# Reviewing minibinder variants against FliW

The target was the flagellar assembly protein FliW.

Target sequence: MTRLTFLAPPFGLADTDFELAAVDGAPGLLALRAASGDARLYLLDASLHLPGYHPIVPRIDLDELGDPEPAVYVVVNPSAAPTTVNLQAPIVVAADGRARQTILDRGDWPLRAPLAEVLAAA

Starting binder sequence: SKKEDQLLDELLALVKNPKATKKEFEKVGNKFFDELNDDIRIDRSAFVSLFVVIAQIMVKQKVYDKKLIRESVMMLFEIMQDWAKQQ

A model of the two together, with the target as the first chain:
């Protein structure tokens, strides 16, 4: 379990302090849980599952984060079928556990990509 | 339970079968929903959609361990319950 400190709350949430926990039976699927509340997100490790996903993170976000090569996670949206993943606003995590949800302004990345199709293409 | 255990064996067999189809995983997902879901807020189609995603991960990562497969199925229910509470 890894502690993450968000520079600003993830979109739609109020918390900045989270714990990131792996799902052992589903490698690269993770639960992001607020340390002091009920807020939760589910993330997919892009380096493991999305090897063709090379987003250009805005420089200001990298500078604020203090890590030029952060780990990249994408938020899983378990809405009604199909399940989607947000490729437009990944969560980037510095080596020291500082984190930010960024909005990609370069590349035409979809906000709601059908996750089963993305995993099948990788 | 005995039925839960049988479904886990069925899923494990599909994960190990290189010819297993998306429809076969959907069928097993529906069986898990029918047997284990007690939350009326959880939508069947959303559950089965995420089940197929998790099964794809198990296949690609060669998750051939019944205990790990059970953990993934239980997490799937947790994810769906969390989502339902947010609605």
């Amino acid at each position: 379990m890894t502690r993450l400190t968000f520079l600003a709350p993830p979109f739609g949430l109020a918390d900045t302090d989270f714990e990131l926990a792996a799902v052992d039976g589903a490698p690269g699927l993770l639960a992001l849980r607020a340390a002091s509340g009920d807020a939760r997100l589910y993330l997919l490790d892009a380096s493991l599952h999305l090897p063709g996903y090379h987003p250009i993170v805005p420089r200001i976000d990298l500078d604020e984060l203090g890590d030029p090569e952060p780990a990249v996670y994408v938020v899983v949206n378990p809405s009604a079928a199909p399940t989607t993943v947000n490729l437009q606003a990944p969560i980037v995590v510095a080596a020291d556990g500082r984190a930010r949800q960024t909005i990609l302004d370069r590349g035409d990345w979809p906000l709601r990509a059908p996750l089963a199709e993305v995993l099948a293409a990788a | 339970s005995k039925k839960e255990d049988q479904l886990l064996d069925e899923l494990l067999a599909l994960v190990k079968n290189p010819k297993a189809t998306k429809k076969e995983f959907e069928k097993v997902g529906n069986k898990f929903f029918d047997e284990l879901n007690d939350d009326i807020r959880i939508d069947r189609s959303a559950f089965v959609s995420l089940f197929v995603v998790i099964a794809q991960i198990m296949v690609k990562q060669k998750v051939y361990d019944k205990k790990l497969i059970r953990e993934s199925v239980m997490m799937l229910f947790e994810i769906m319950q969390d989502w339902a509470k947010q609605q």

Every structure here was computed, and every statement about binding was drawn from those models rather than from measurement.

## 1. L68→K

The mutation L68→K, in binder helix 4, scored above the starting design and was carried forward. Leucine and lysine both lay against target D24, and elsewhere binder Q56, Q61 and M75 gained contact with target L119, H49 and L29, respectively. A positive side chain plausibly suited the acidic neighbour better than leucine did, although no salt bridge appeared.

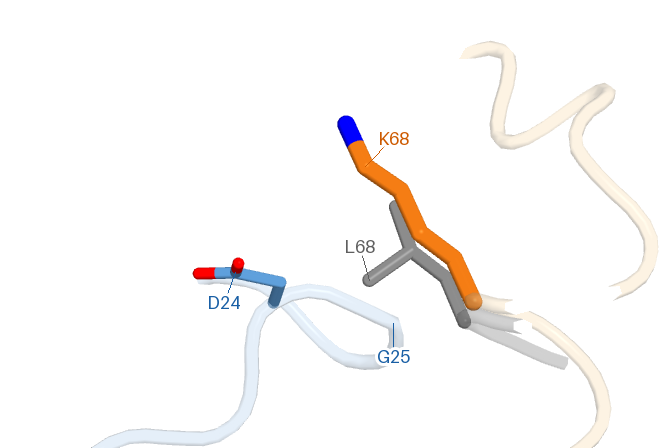
L68→K beside target D24 and G25, with the old side chain in gray, the new one in orange and target residues in blue. These views use one predicted model apiece and draw its polar contacts as dashes; the text counts only contacts that most of the models share.

## 2. S49→E

With S49→E in helix 3, predicted binding was weaker than for the best design so far. Glutamate preserved serine's contact with target P82 and its hydrogen bonds to T83. However, binder L50 lost its backbone hydrogen bond to target T83, and binder Q56 let go of target A116, suggesting that the longer side chain unsettled the helix.

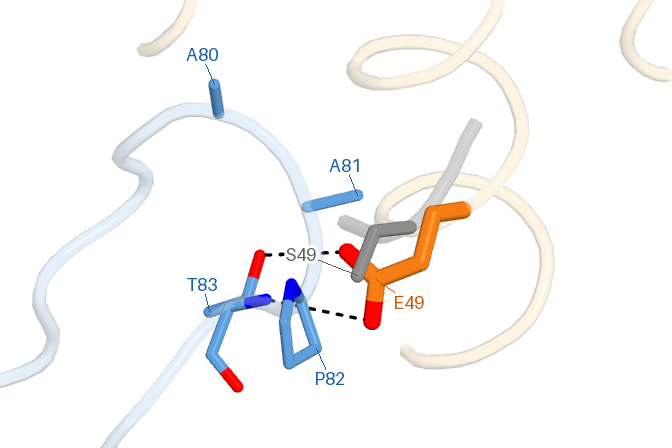
S49→E with target A80, A81, P82 and T83.

## 3. V53→Y

Predicted affinity was far lower after V53→Y in helix 3. Valine had rested against target helix residues L115 and A116. Tyrosine instead met target L119 and hydrogen-bonded to H49, with the binder in a different pose. The ring was probably too large for the space valine had occupied.

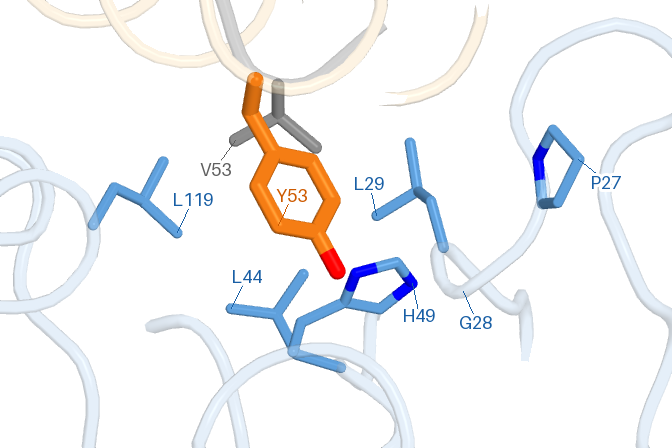
V53→Y near target L29, H49 and L119, with the old binder laid onto the new pose.

## 4. I57→W

The candidate carrying I57→W, also in helix 3, scored far below the best design so far. Isoleucine had touched target A26 and H49, whereas tryptophan lay against P27 in an altered binding arrangement. The original site may have had no room for the broad indole ring.

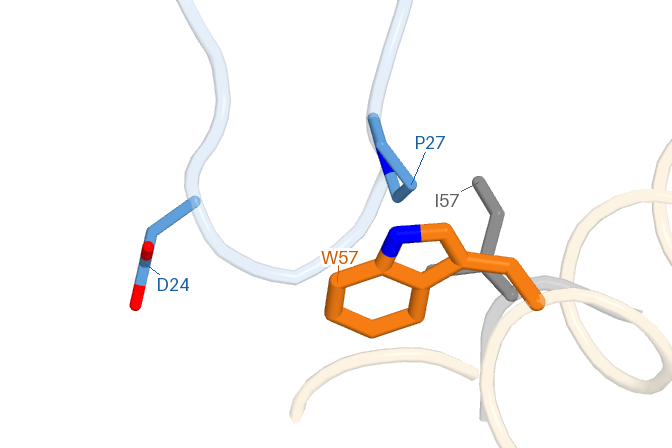
I57→W with target D24 and P27, the old binder superimposed on the new pose.

## 5. M80→I

M80→I in helix 4 weakened predicted binding. Either side chain only grazed target P78, so the direct contact did not explain the result. Binder I54 moved from target L29 to A26, and binder M75 lost target L29 and L30, hinting at an indirect effect on how the helices sat.

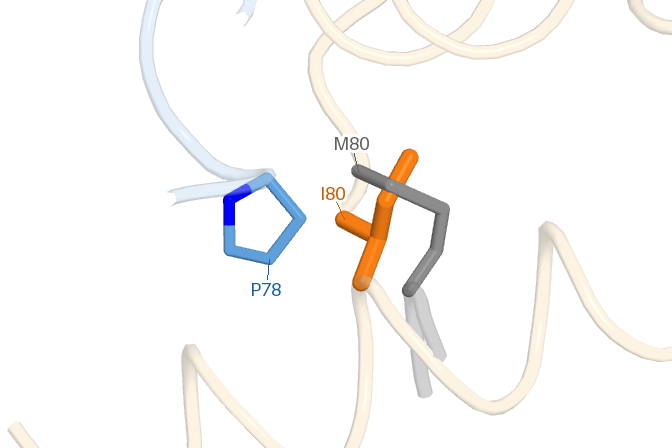
M80→I next to target P78.

## 6. E78→A

For E78→A in helix 4, predicted affinity was much lower. Glutamate had formed salt bridges with target strand residues R33 and R40, while alanine made no consistent contact. Leaving this basic patch without its acidic partner was the likely cost.

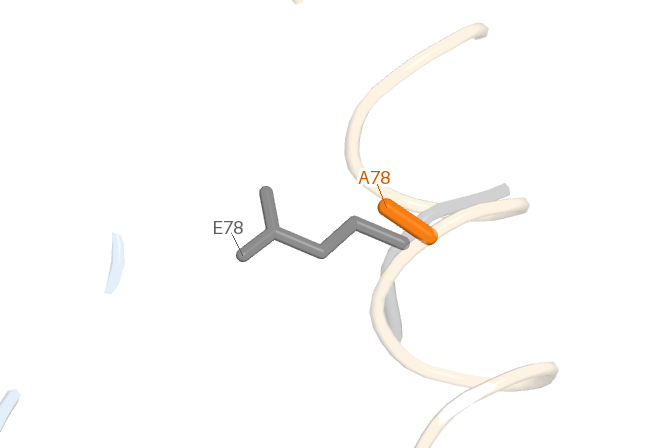
E78→A, with the old binder laid onto the new pose and no target residue near enough to draw.

## 7. V53→M

The helix 3 mutation V53→M scored far below the best design so far. Methionine exchanged valine's contacts with target L115 and A116 for H49 and L119, and the binder changed pose. Since a flexible nonpolar chain behaved much as tyrosine had, size appeared to be the shared problem.

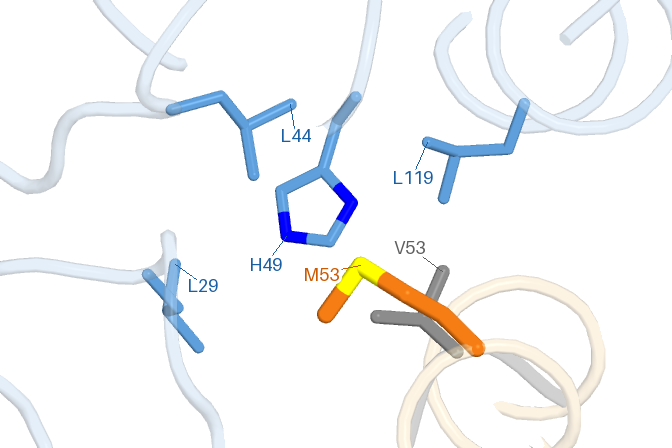
V53→M among target L29, L44, H49 and L119, with the old binder overlaid on the new pose.

## 8. K68→Y

Predicted binding became much weaker with K68→Y in helix 4. The contact at this position moved from target D24 to G25, and binder M75 lost target L29 and L30. Tyrosine removed the positive charge, but leucine had also lacked it, so the large ring may have added a problem of fit beside this loop.

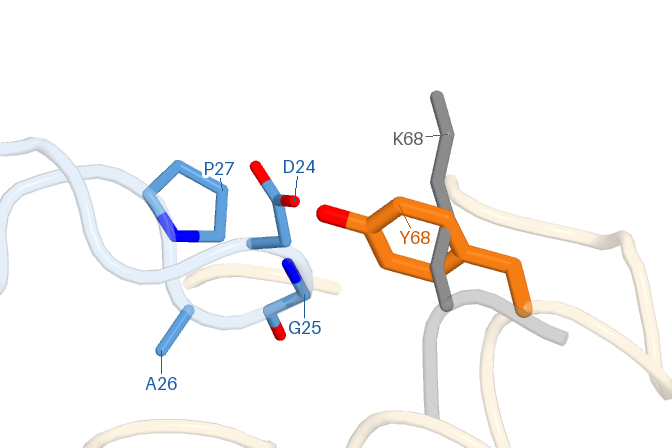
K68→Y along target D24, G25, A26 and P27.

## 9. I79→M

I79→M, in helix 4, lowered predicted affinity. Isoleucine had spanned target Y42 and P78, but methionine held only Y42. New contacts elsewhere, including a hydrogen bond from binder W83 to target S79, came with losses at target L30 and L119. Isoleucine's branched shape seemed to fit this site better than a straight chain.

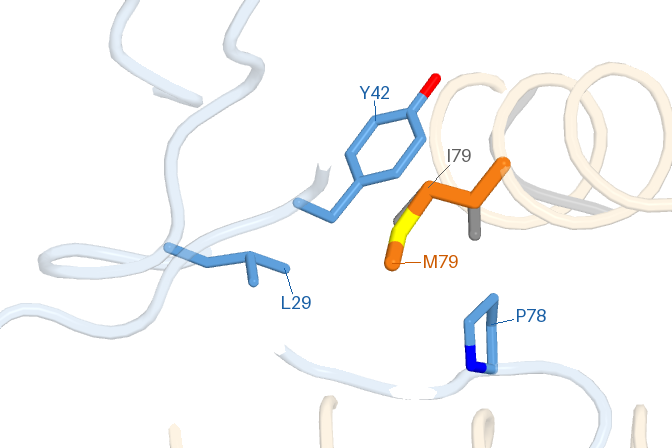
I79→M with target L29, Y42 and P78.

## 10. L50→V

The candidate with L50→V in helix 3 scored far below the best design so far. Valine retained the backbone hydrogen bond to target T83 and added packing against P78 and T83, while binder M75 lost target L30. These modest changes did not account for so large a drop.

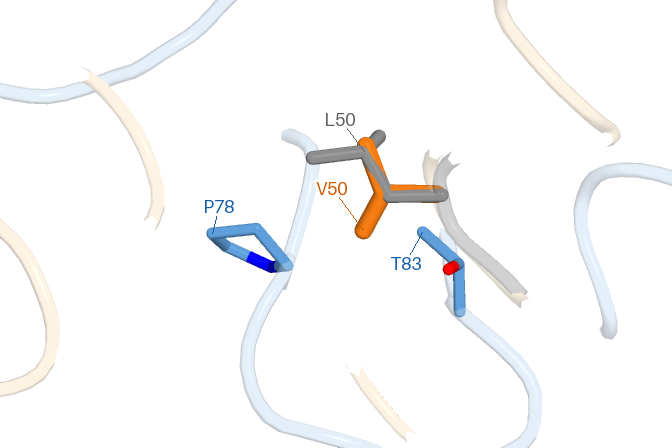
L50→V beside target P78 and T83.

## 11. I79→R

After I79→R in helix 4, predicted binding was far weaker. Arginine left target Y42 and P78, forming a salt bridge with D24 and a hydrogen bond to the A22 backbone in a different pose. A long, charged side chain was probably ill suited to the largely nonpolar site that isoleucine had filled.

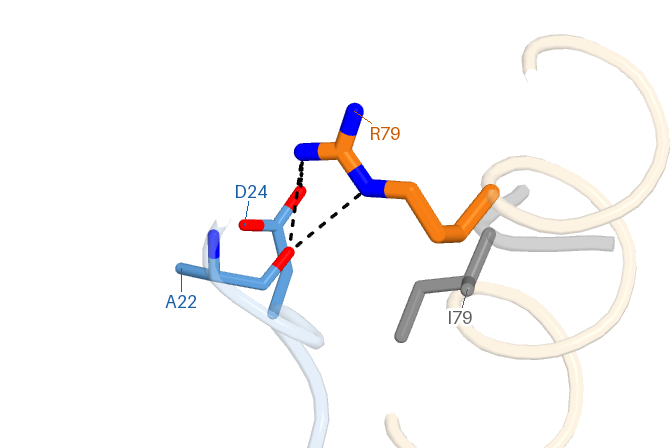
I79→R with target A22 and D24, the old binder laid onto the new pose.

## 12. Q86→Y

Q86→Y, near the end of helix 4, scored about level with the best design so far and was not kept. Glutamine had only brushed target R40; tyrosine lay against D38 and hydrogen-bonded to its backbone. Other contacts shifted too, with binder Q61 losing target H49, so any gain may have been offset.

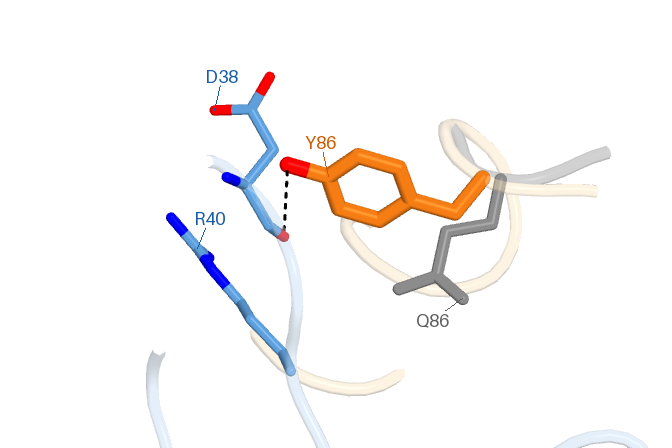
Q86→Y near target D38 and R40.

## 13. I79→Y

Predicted affinity was far lower for I79→Y in helix 4. Tyrosine kept target Y42 but traded P78 for R40. In helix 3, binder Q56 lost target L119 and binder Q61 lost target L48 and H49, as though the added bulk had levered that part of the interface apart. Like methionine and arginine, tyrosine failed to span target Y42 and P78.

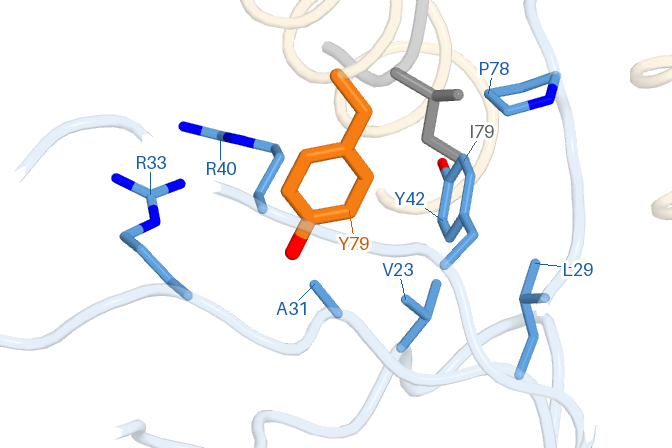
I79→Y among target residues including R33, R40, Y42 and P78.

## 14. W83→Y

With W83→Y in helix 4, predicted binding was stronger, and the mutation joined K68 in the best design so far. Tryptophan had touched target P78 and S79; tyrosine held P78 and reached Y42. The smaller ring may have fitted better between the target's loop and strand. Binder A46, V53 and I57 also gained contacts, although binder M75 lost target L29 and L30.

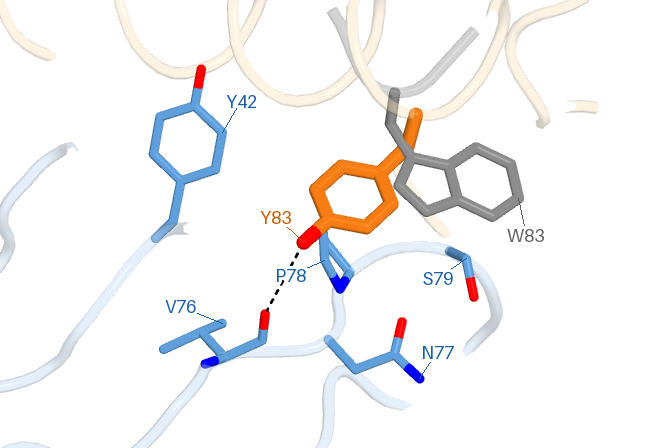
W83→Y with target Y42, V76, N77, P78 and S79.

## 15. K68→H

K68→H in helix 4 left predicted affinity essentially unchanged, so lysine stayed. In this background lysine only skimmed target D24 and G25, and histidine sat more closely against them. Closer packing alone seemed to add little here, where either polar side chain was tolerated.

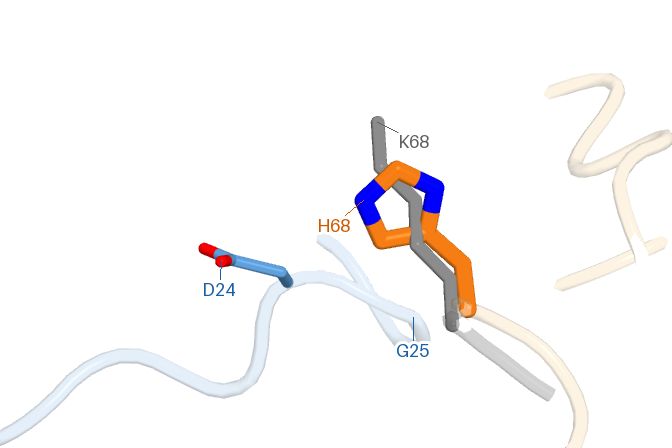
K68→H beside target D24 and G25.

## 16. M75→F

The helix 4 mutation M75→F scored above the best design so far and was carried forward. Methionine had contacted target V23; phenylalanine kept that contact and extended across strand residues L29, L30, A31 and Y42. Covering this hydrophobic surface with a flat ring apparently outweighed the losses, which included the salt bridge from binder D82 to target R40.

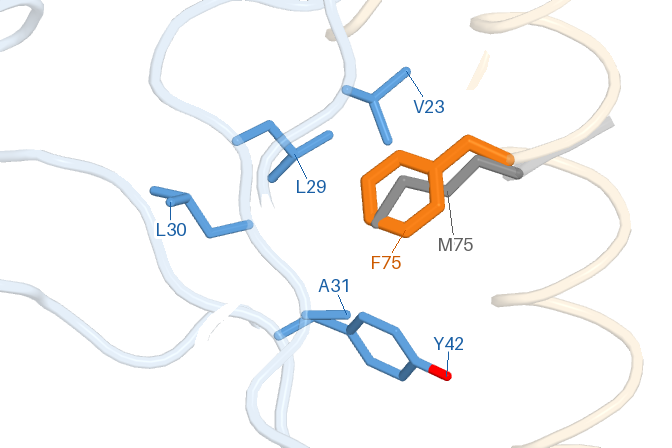
M75→F with target V23, L29, L30, A31 and Y42.

## 17. L50→R

L50→R in helix 3 made predicted binding far weaker. Leucine had made a backbone hydrogen bond to target T83, but with arginine the binder could not be placed reliably, leaving no trustworthy contacts to compare. Together with the valine result, this suggested that both leucine's shape and its nonpolar character mattered.

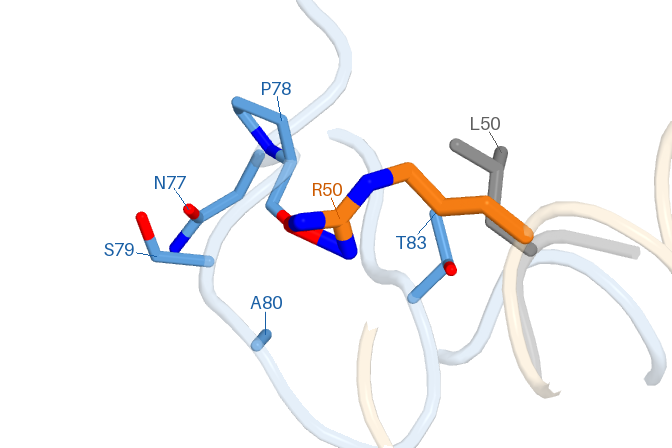
L50→R with target N77, P78, S79, A80 and T83.

## The resulting design

The best design overall was candidate 16, which combined L68→K, W83→Y and M75→F. It scored far above the start, and its interface was predicted with confidence.

Final binder sequence: SKKEDQLLDELLALVKNPKATKKEFEKVGNKFFDELNDDIRIDRSAFVSLFVVIAQIMVKQKVYDKKKIRESVMFLFEIMQDYAKQQ

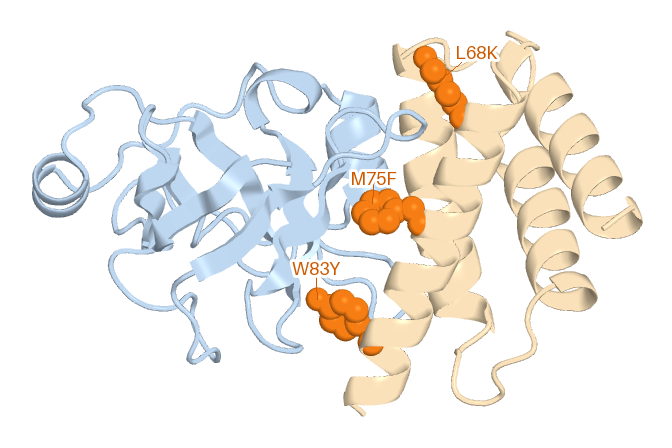
The whole final complex, with the target in pale blue, the binder in pale orange and the side chains that differ from the start as orange spheres.

## What the predictions favored against FliW

Binder helices 3 and 4 carried most of the interface. On helix 4, the predictions favored phenylalanine at 75 over the target's hydrophobic strand surface, with branched I79 and aromatic Y83 each spanning target Y42 and P78. They also favored an acidic residue at 78 facing target R33 and R40, and lysine or histidine at 68 beside target D24.

On helix 3, the models preferred serine at 49 beside target T83, leucine at 50, and compact, branched nonpolar residues at 53 and 57. Binder Q56, K60, S72 and D82 supplied hydrogen bonds but were never varied, so their importance remained untested.

The predictions argued most strongly against extra bulk at binder positions 53 and 57, tyrosine at 68, arginine or tyrosine at 79, valine or arginine at 50, and removing the acidic side chain at 78. Across the series, they favored an aromatic ring where the target offered a broad nonpolar surface, and the existing aliphatic side chains where the fit already appeared close.